The target is the putative lipoprotein LpqT from Mycobacterium leprae.

Target sequence: CGTKTPDYQLILSKSSTTTTTTPDKPIPLPQYLESIGVTGQQVAPSSLPGLTVSIPTPPGWSPYSNPNITPETLIIAKSGKYPTARLVAFKLRGDFDPTQVIKHGNDDAQLFENFRQLDVSTANYNGFPSAMIQGSYDLEGRRLHAWNRIVIPTGPPPSKQQYLVQLTITSLANEAVAQSNDIEAIIRGFVVAPK

Starting binder: SQEEVRERFLKKHNISLLVYLFLASWIIVDVIFKNEDADDDDGDGKKDEEQMLEKIAMIVVKLLKKYREEQN

The predicted pose of the binder on its target:
Amino acid sequence: CGTKTPDYQLILSKSSTTTTTTPDKPIPLPQYLESIGVTGQQVAPSSLPGLTVSIPTPPGWSPYSNPNITPETLIIAKSGKYPTARLVAFKLRGDFDPTQVIKHGNDDAQLFENFRQLDVSTANYNGFPSAMIQGSYDLEGRRLHAWNRIVIPTGPPPSKQQYLVQLTITSLANEAVAQSNDIEAIIRGFVVAPK
Amino acid sequence: SQEEVRERFLKKHNISLLVYLFLASWIIVDVIFKNEDADDDDGDGKKDEEQMLEKIAMIVVKLLKKYREEQN
Repeated sequence: CGTKTPDYQLILSKSSTTTTTTPDKPIPLPQYLESIGVTGQQVAPSSLPGLTVSIPTPPGWSPYSNPNITPETLIIAKSGKYPTARLVAFKLRGDFDPTQVIKHGNDDAQLFENFRQLDVSTANYNGFPSAMIQGSYDLEGRRLHAWNRIVIPTGPPPSKQQYLVQLTITSLANEAVAQSNDIEAIIRGFVVAPK
Repeated sequence: SQEEVRERFLKKHNISLLVYLFLASWIIVDVIFKNEDADDDDGDGKKDEEQMLEKIAMIVVKLLKKYREEQN
């Protein structure tokens, strides 16, 4: 009787709270923004007042463009093909809570055929609300791997202008490991910060 | 202008510009690469650009339909 261990039943009961997140119904991020009255205009990532938004260009990568891609989109590609990195920015207008928006930041991934999640995070990025997802999926008869991060930075006073920044790095799924050094260099070098 | 062509296609398919730009950011280069690998390099650049925009918009529509079906 005198050598009784602590009551582990009490410890285990802590996990029974009913406030564990019941997921909000998934809504594609841009549809969520529209539902709360937020509009956006695409702007070049290099043109955000008071903010630096950039990616490095690894050796062997170069700018890529195409008439069907908006000129505000920054794309780099290795040897004009996969892997690619695509950086877009939107100036947002309307009142919103960025932490509520980010809860839907990875919902778009559920749209892709046979999506298999490899990693996910909703941790802030350089102090800004952010969502990251990494996975593989089928598109147009190919298996692709993508790393995607959305960041909602706020520009400096007085405007405190809010933006949405998206970096997408895509490779053929069977080449993602072989290309991982370049992919990781872009990830590590992705900047979203006050000027 | 390409912006006017894009707006026409988006209105035809009942997709907002914001929805298009976000979903297209995941797919547009891959669709372009797939089309280039099909060795389709002949042609009328303006009509090809419009056909590509419509193809991308239709893929976005397909993704949104799949999402709606999975919610039911």

Every structure and binding outcome here is a computational prediction, not a measurement.

## Trial 1: Positions 26 and 34

What does Trp26Gly + Lys34Asp do in the binder's second helix? The pair underperforms the starting design in silico. Glycine has nothing to replace the ring that lay against target Phe112 and Asn148. Lys34 hydrogen-bonded to the backbone of target Glu140, whereas aspartate puts a like charge beside that residue. Either change could be responsible.

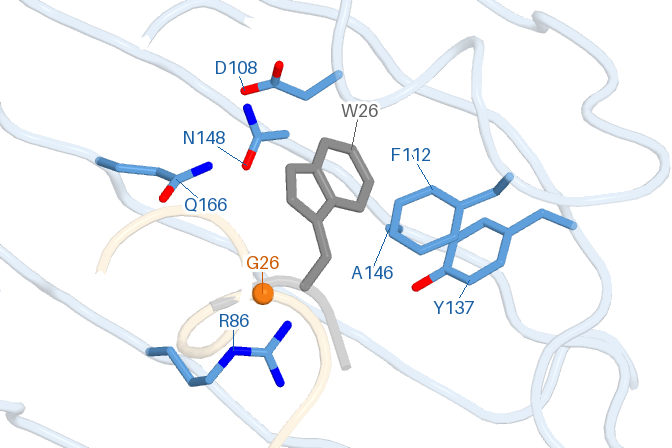
Trp26Gly, with the old side chain gray, the new residue orange and target residues, including Phe112 and Asn148, blue. Here and below, any dashes link polar atoms that lie close in one sampled model; the text counts only contacts that most of the models share.

## Trial 2: Positions 22 and 30

How about Phe22Ile + Asp30Val, on the same helix? This is a better predicted binder and becomes the best design so far. Ile22 keeps the packing against target Pro30, Phe90 and Leu164, and its backbone hydrogen-bonds to target Gln166. Val30 gives up a hydrogen bond to target Tyr82 and rests against target Leu139, Glu140 and Arg142. An uncharged side chain may suit this partly greasy, partly acidic patch, though neither swap is tested alone.

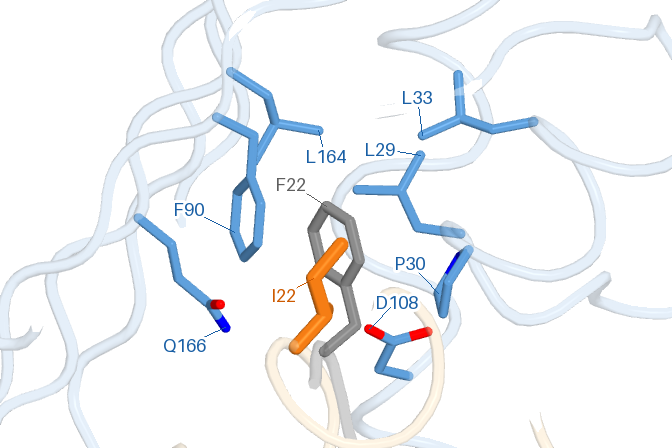
Phe22Ile beside target Pro30, Phe90, Leu164 and Gln166.

## Trial 3: Position 49

Does Glu49Pro, in the third helix, make a difference? It is predicted to be tolerated, and is not kept. Glutamate touched target Pro67 and Asn68, while proline makes no lasting contact, suggesting that this attachment to the target loop is dispensable here.

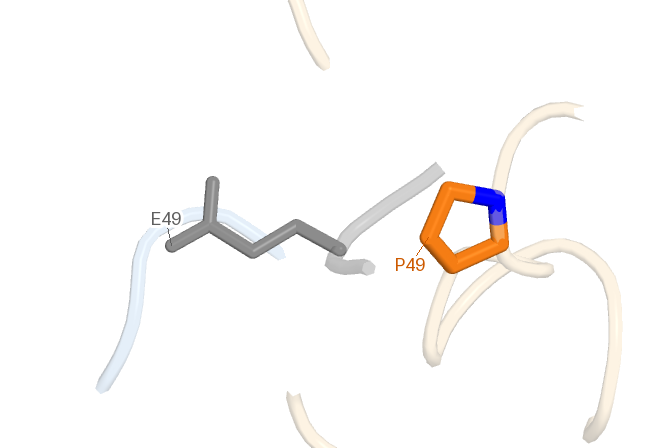
Glu49Pro, with the old binder laid onto the new pose and no target residue near enough to draw.

## Trial 4: Positions 2 and 25

What follows from Gln2His + Ser25Gln, in the first and second helices? The modelled interaction is about as strong as in the best design so far, which stays. His2 adds target Asn68 to the existing Pro67 contact. Gln25, like serine, hydrogen-bonds to target Arg86 and Gln166, and its extra length reaches Val88. Elsewhere, binder Ser16 loses its bond to target Glu34, so gains and losses may cancel.

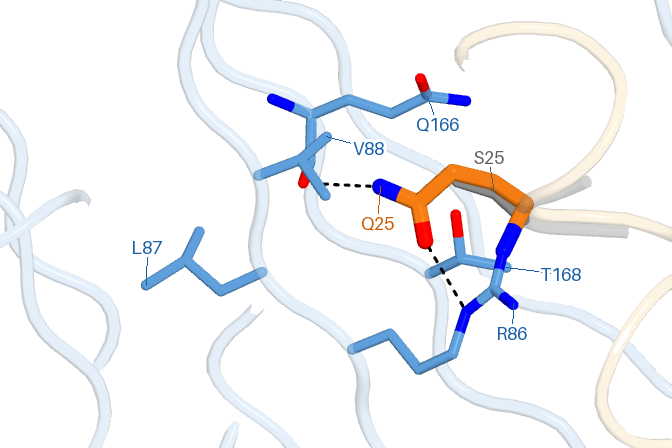
Ser25Gln with target Arg86, Val88, Gln166 and Thr168.

## Trial 5: Positions 6 and 32

Where does Arg6His + Ile32Asn leave the design? It is a poorer predicted binder, and the pair is dropped. His6, in the first helix, keeps a hydrogen bond to the backbone of target Asn68 and touches more of that loop. Asn32 only grazes target Tyr64, where isoleucine packed. Losing that hydrophobic contact is a plausible cost, but the two effects cannot be separated.

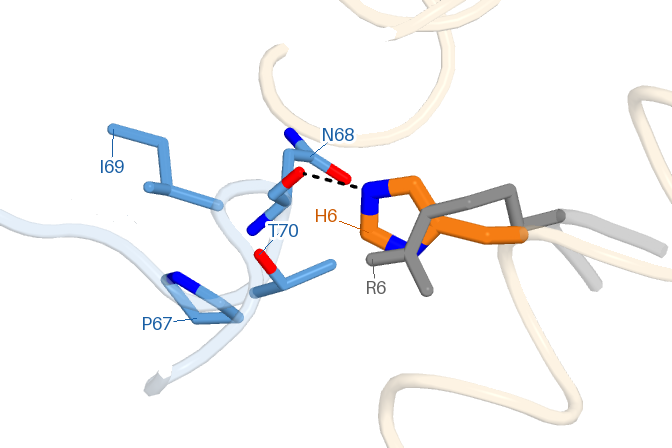
Arg6His next to target Pro67, Asn68, Ile69 and Thr70.

## Trial 6: Positions 27 and 29

What if Ile27Val + Val29Ile shortens one second-helix side chain and lengthens another? Predicted binding is essentially unchanged, and neither is adopted. Val27 still reaches target Phe112 and Leu139. Ile29 keeps target Leu144 and Thr170 while trading Thr84 for Tyr82 and Ser171. Both positions remain branched and hydrophobic, which may explain the tie.

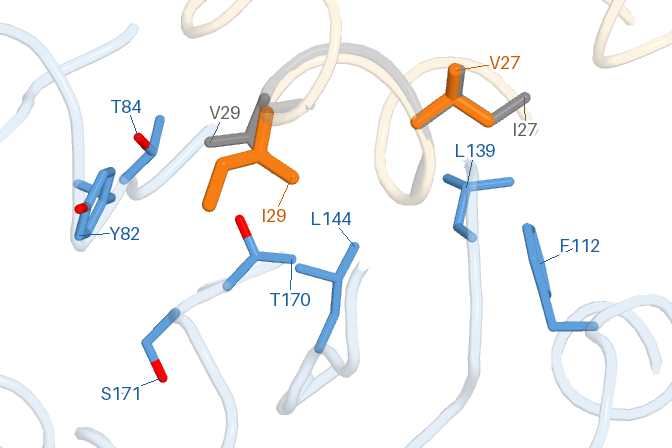
Ile27Val + Val29Ile among target Tyr82, Phe112, Leu139, Leu144 and Thr170.

## Trial 7: Position 19

How does Val19Thr fare, early in the second helix? It matches the best design so far in silico and is set aside. Threonine, similar to valine in shape, stays against target Pro30, and its hydroxyl allows hydrogen bonds to target Gln31 and Glu34. Binder Leu18 and Ile22 lose some packing, however, perhaps offsetting those bonds.

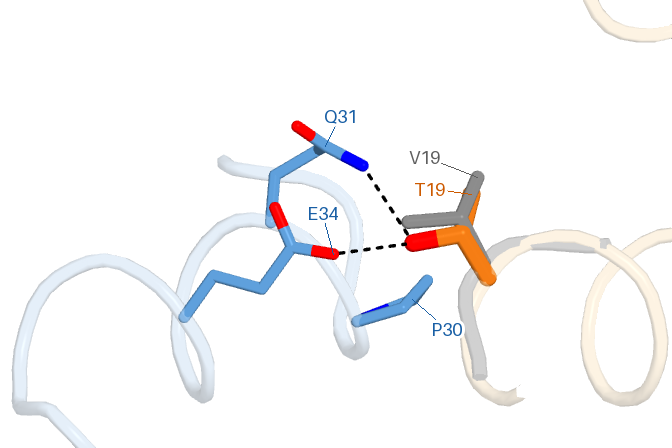
Val19Thr near target Pro30, Gln31 and Glu34.

## Trial 8: Positions 25, 29 and 49

What happens when Ser25Gln + Val29Ile + Glu49Pro come together? The modelled interaction gets stronger, and all three are carried forward. Gln25 lies against Val88 and Gln166 on the target's strands, replacing serine's side-chain hydrogen bonds with packing and a backbone bond to target Arg86. Ile29 leaves target Leu144 and gains Tyr64 and Arg86, while Pro49 retains the backbone bond to target Asn68.

Each swap has already appeared in a trial that tied. Their effects seem to depend on their neighbours, and none can take the credit alone.

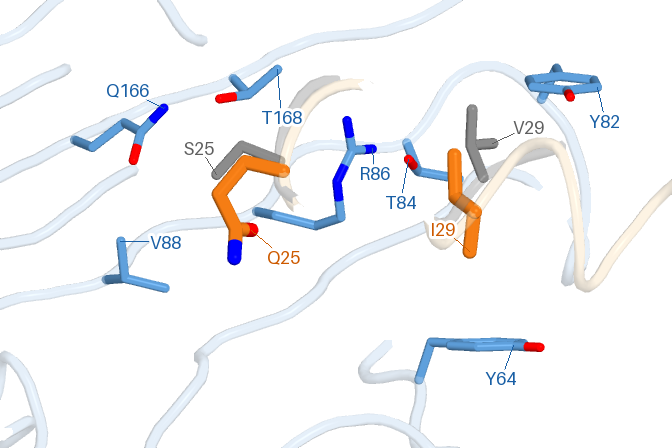
Ser25Gln + Val29Ile with target Tyr64, Thr84, Arg86, Val88 and Gln166.

## Trial 9: Positions 18 and 29

How does the second helix take Leu18Phe + Ile29Pro? The pair is predicted to be tolerated, without displacing the best design so far. Phe18 keeps leucine's contacts with target Leu33, Gly40 and Phe90 and spreads to others, including Pro30 and Leu92. Pro29 still meets target Thr84, Arg86 and Thr170. Proline's usual strain on a helix might cancel a packing gain, or neither change may matter much.

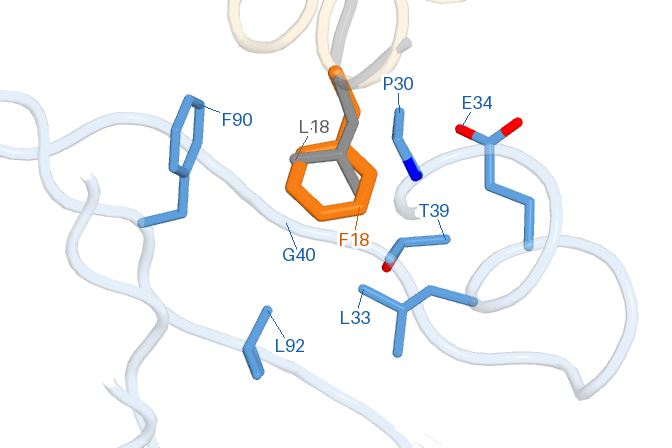
Leu18Phe amid target Pro30, Leu33, Phe90 and Leu92.

## Trial 10: Positions 26 and 71

What comes of Trp26Asn + Gln71Trp, which removes a central tryptophan and adds one near the binder's end? The modelled interaction gets weaker, so neither stays. Trp26 filled a pocket lined by target Ala109, Phe112, Ile133, Tyr137, Ala146 and Asn148; asparagine reaches only Phe112. Trp71 leaves target Lys25 for a broader patch including Pro28 and Leu111, which apparently cannot make up for the vacated pocket.

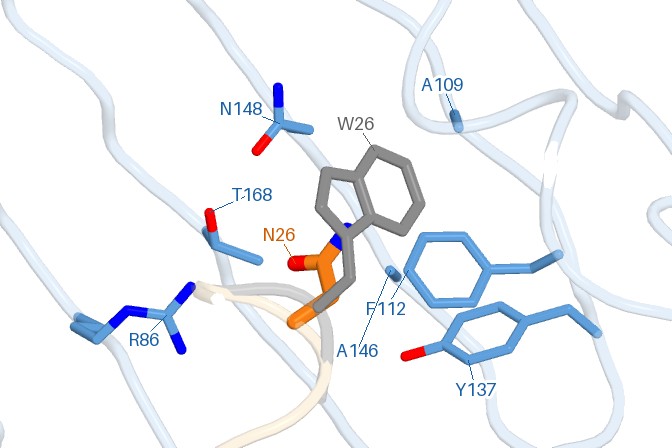
Trp26Asn with target Ala109, Phe112, Tyr137 and Asn148.

## Trial 11: Positions 2, 26 and 33

And Gln2Pro + Trp26Pro + Phe33Asn, across the first two helices? This is a far poorer predicted binder and is discarded. Pro2 lets go of target Pro67. Pro26 retains only target Phe112 from the pocket and may distort its helix. Asn33 stays by target Lys81 and Tyr82 but loses the ring's contacts with Tyr64 and Thr84. Removing both aromatic side chains could explain the large drop, although each swap's share is unknown.

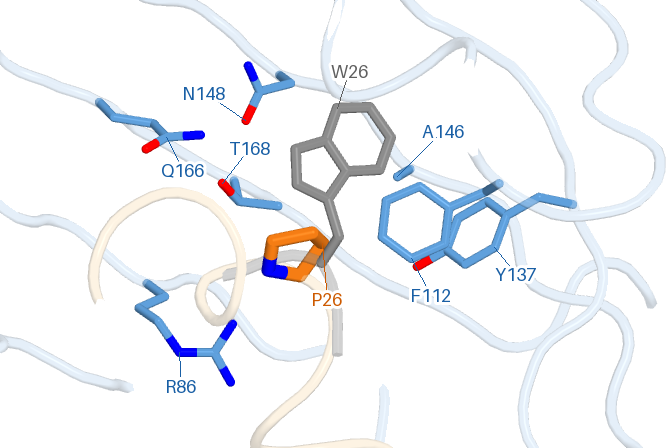
Trp26Pro with target Phe112, Tyr137, Ala146 and Asn148.

## Trial 12: Positions 2, 29 and 52

What does a swap in each helix, Gln2Pro + Ile29Ala + Met52Ile, produce? The variant performs about equally in silico and is not retained. Pro2 touches target Pro67 without glutamine's hydrogen bond. Ala29 merely brushes target Thr84, Arg86 and Thr170, where isoleucine packed, while Ile52 settles against target Asn68, which methionine hardly reached. Bulk at position 29 seems optional here.

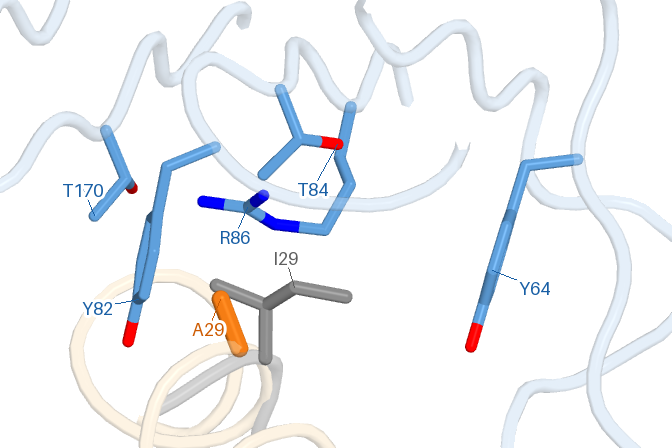
Ile29Ala facing target Tyr82, Thr84, Arg86 and Thr170.

## Trial 13: Position 19

How does Val19Thr fare with Gln25, Ile29 and Pro49 now in the binder? It is predicted to be advantageous and joins the best design so far. Valine simply rested against target Pro30 and Glu34; threonine keeps the former contact and hydrogen-bonds to the latter. A hydroxyl plausibly suits this border between a hydrophobic patch and a carboxylate. Yet the same bond formed in trial 7 without benefit, so its value appears to depend on the surrounding design.

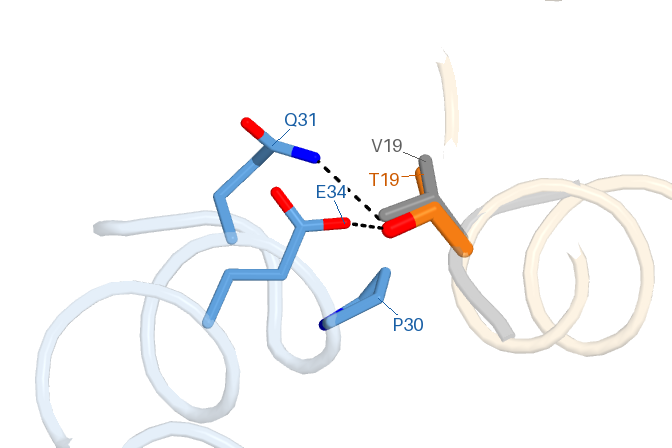
Val19Thr beside target Pro30, Gln31 and Glu34.

## Trial 14: Position 26

What does Trp26Met do on its own? It underperforms in silico, and tryptophan stays. Methionine holds on to target Phe112 and Tyr137, including the backbone hydrogen bond, but loses Ala109, Ile133, Ala146 and Asn148. This trial isolates position 26, and suggests that a flexible hydrophobic chain fills the pocket less well than a broad, rigid ring.

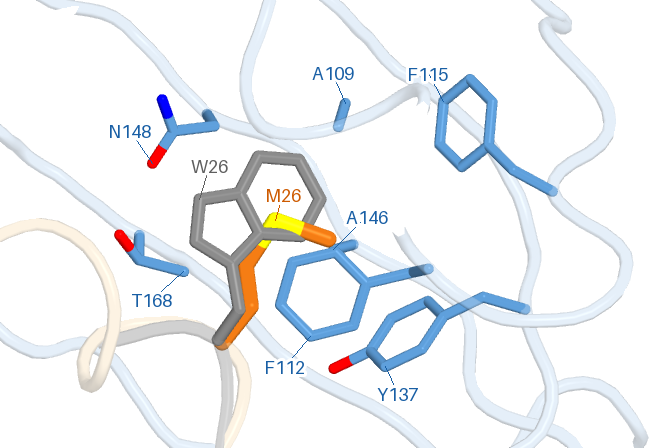
Trp26Met among target Ala109, Phe112, Tyr137 and Ala146.

## Trial 15: Positions 16 and 29

What is the effect of adding charges with Ser16Lys + Ile29Asp? The modelled interaction holds steady, and the pair is not carried forward. Lys16, in the loop before the second helix, packs against target Glu34 in place of serine's hydrogen bond. Asp29 hydrogen-bonds to target Thr84 and forms a salt bridge with Arg86, both packing partners of isoleucine. These bonds may just repay the cost of drawing a charge out of water.

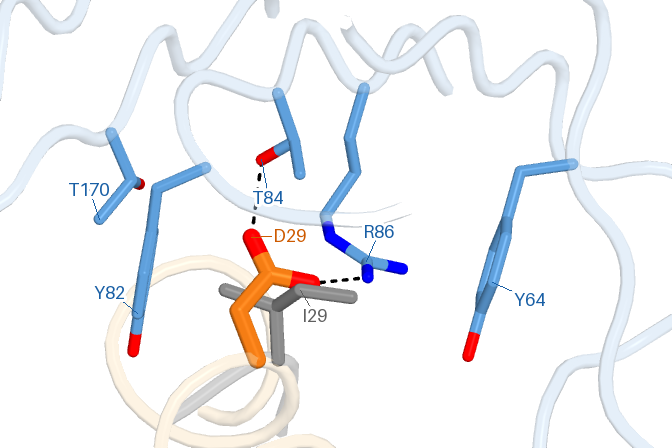
Ile29Asp with target Tyr82, Thr84 and Arg86.

## Trial 16: Positions 26 and 53

How does Trp26Phe + Leu53Asn compare? It is a comparable predicted binder, so the best design so far stands. Phe26 covers less of the pocket than tryptophan but keeps target Ala109, Phe112 and Asn148, plus the backbone bond to Tyr137. In the third helix, Asn53 hydrogen-bonds to target Asn68, which leucine only skimmed. A smaller aromatic ring may suffice, although Asn53 could be masking a loss.

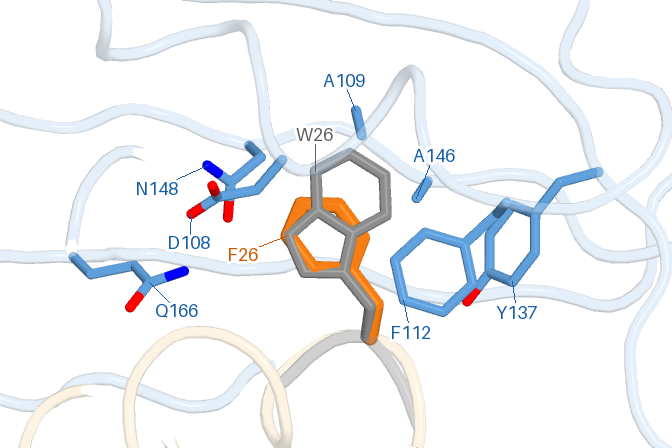
Trp26Phe with target Ala109, Phe112, Tyr137 and Asn148.

## Trial 17: Position 59

What does Ile59Tyr change in the third helix? It makes no clear difference in silico and is left out. Isoleucine scarcely reached target Leu139 and Glu140; tyrosine lies against both and hydrogen-bonds to the glutamate. Meanwhile, binder Lys34 loses its bond to that residue's backbone, so one attachment may simply replace another.

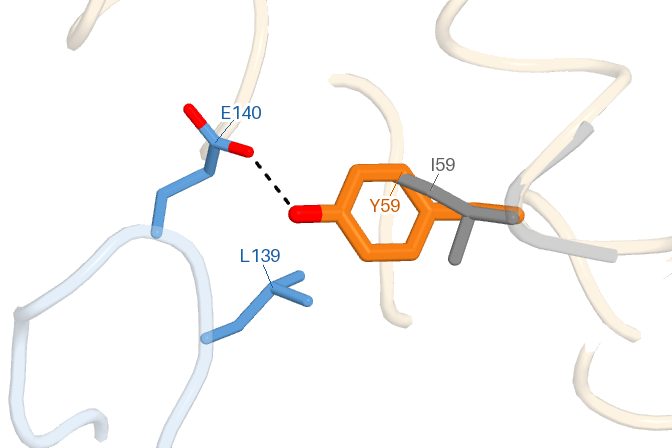
Ile59Tyr beside target Leu139 and Glu140.

## Trial 18: Positions 6 and 36

What about Arg6Gln + Glu36Phe, in the first helix and late in the second? The pair is predicted to be damaging and is rejected. Position 6 has only glancing contact either way. Phe36 packs against target Tyr64, where glutamate made a hydrogen bond, and farther off, binder Ser16 and Thr19 lose their bonds to target Glu34. Those polar losses may matter, but the local contacts do not explain the distant change.

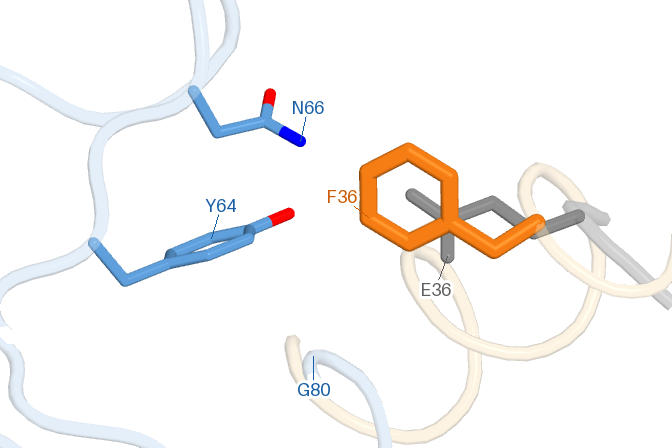
Glu36Phe near target Tyr64, Asn66 and Gly80.

## Trial 19: Position 31

Which way does Val31Lys, in the second helix, move the prediction? The modelled interaction gets weaker, and valine stays. Lysine forms a salt bridge with target Glu140, where valine packed. However, binder Ile27 loses target Phe112, and binder Ile28 loses target Asn68 and Ile69. The charge pair seems to be worth less than that nearby packing.

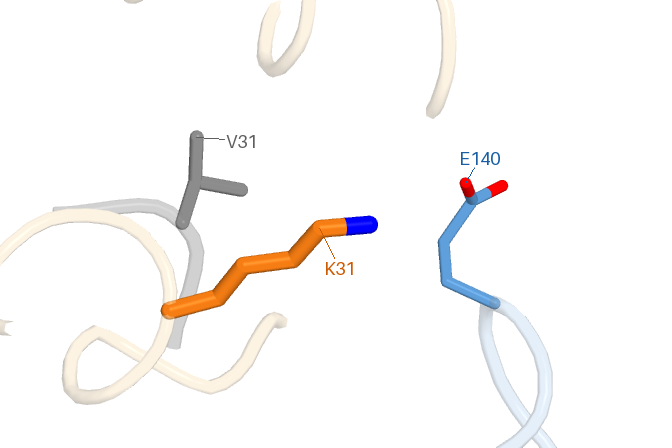
Val31Lys with target Glu140, the old binder laid onto the new pose.

## What the predictions favor

The best design overall comes from trial 13. It carries Val19Thr + Phe22Ile + Ser25Gln + Val29Ile + Asp30Val + Glu49Pro and is a far better predicted binder than the start, with a confidently modelled interface.

Final binder: SQEEVRERFLKKHNISLLTYLILAQWIIIVVIFKNEDADDDDGDGKKDPEQMLEKIAMIVVKLLKKYREEQN

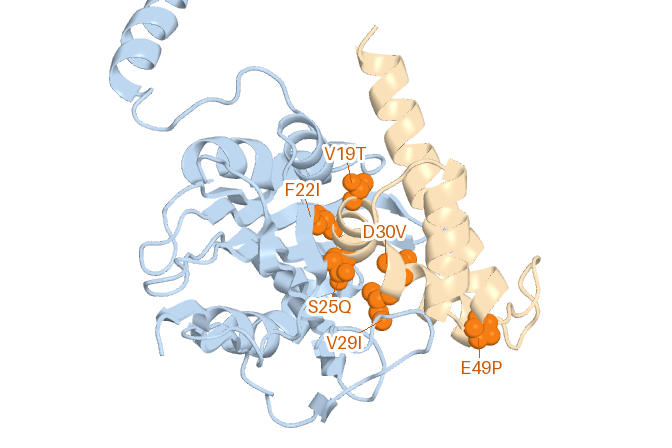
The whole final complex, with the target pale blue, the binder pale orange and side chains that differ from the start as orange spheres.

The predictions favor a largely hydrophobic second helix laid across the target's strands and neighbouring loops. Its clearest need is an aromatic ring at binder position 26, in the pocket around target Phe112, Tyr137 and Asn148: tryptophan, or possibly phenylalanine. Binder Leu18, Leu21 and Ile22 cover target Phe90, binder Ile27 and Val30 cover target Leu139, and binder Ile28, Ile32 and Phe33 meet the loops bearing target Tyr64, Ile69 and Tyr82. Ile22 and Val30 are favored as a pair, as are Gln25, Ile29 and Pro49 as a group, though position 29 accepts quite varied side chains. At the rim, the models favor a small hydroxyl-bearing residue at binder position 19, facing target Glu34, once that group is present.

The predictions argue against nonaromatic residues at binder position 26 and lysine at 31. Less certainly, because these swaps came with others, they disfavor asparagine at 32 or 33, aspartate at 34 and phenylalanine at 36. Against this target, a new hydrogen bond or salt bridge is not expected to help automatically, and needs weighing against the packing lost around it.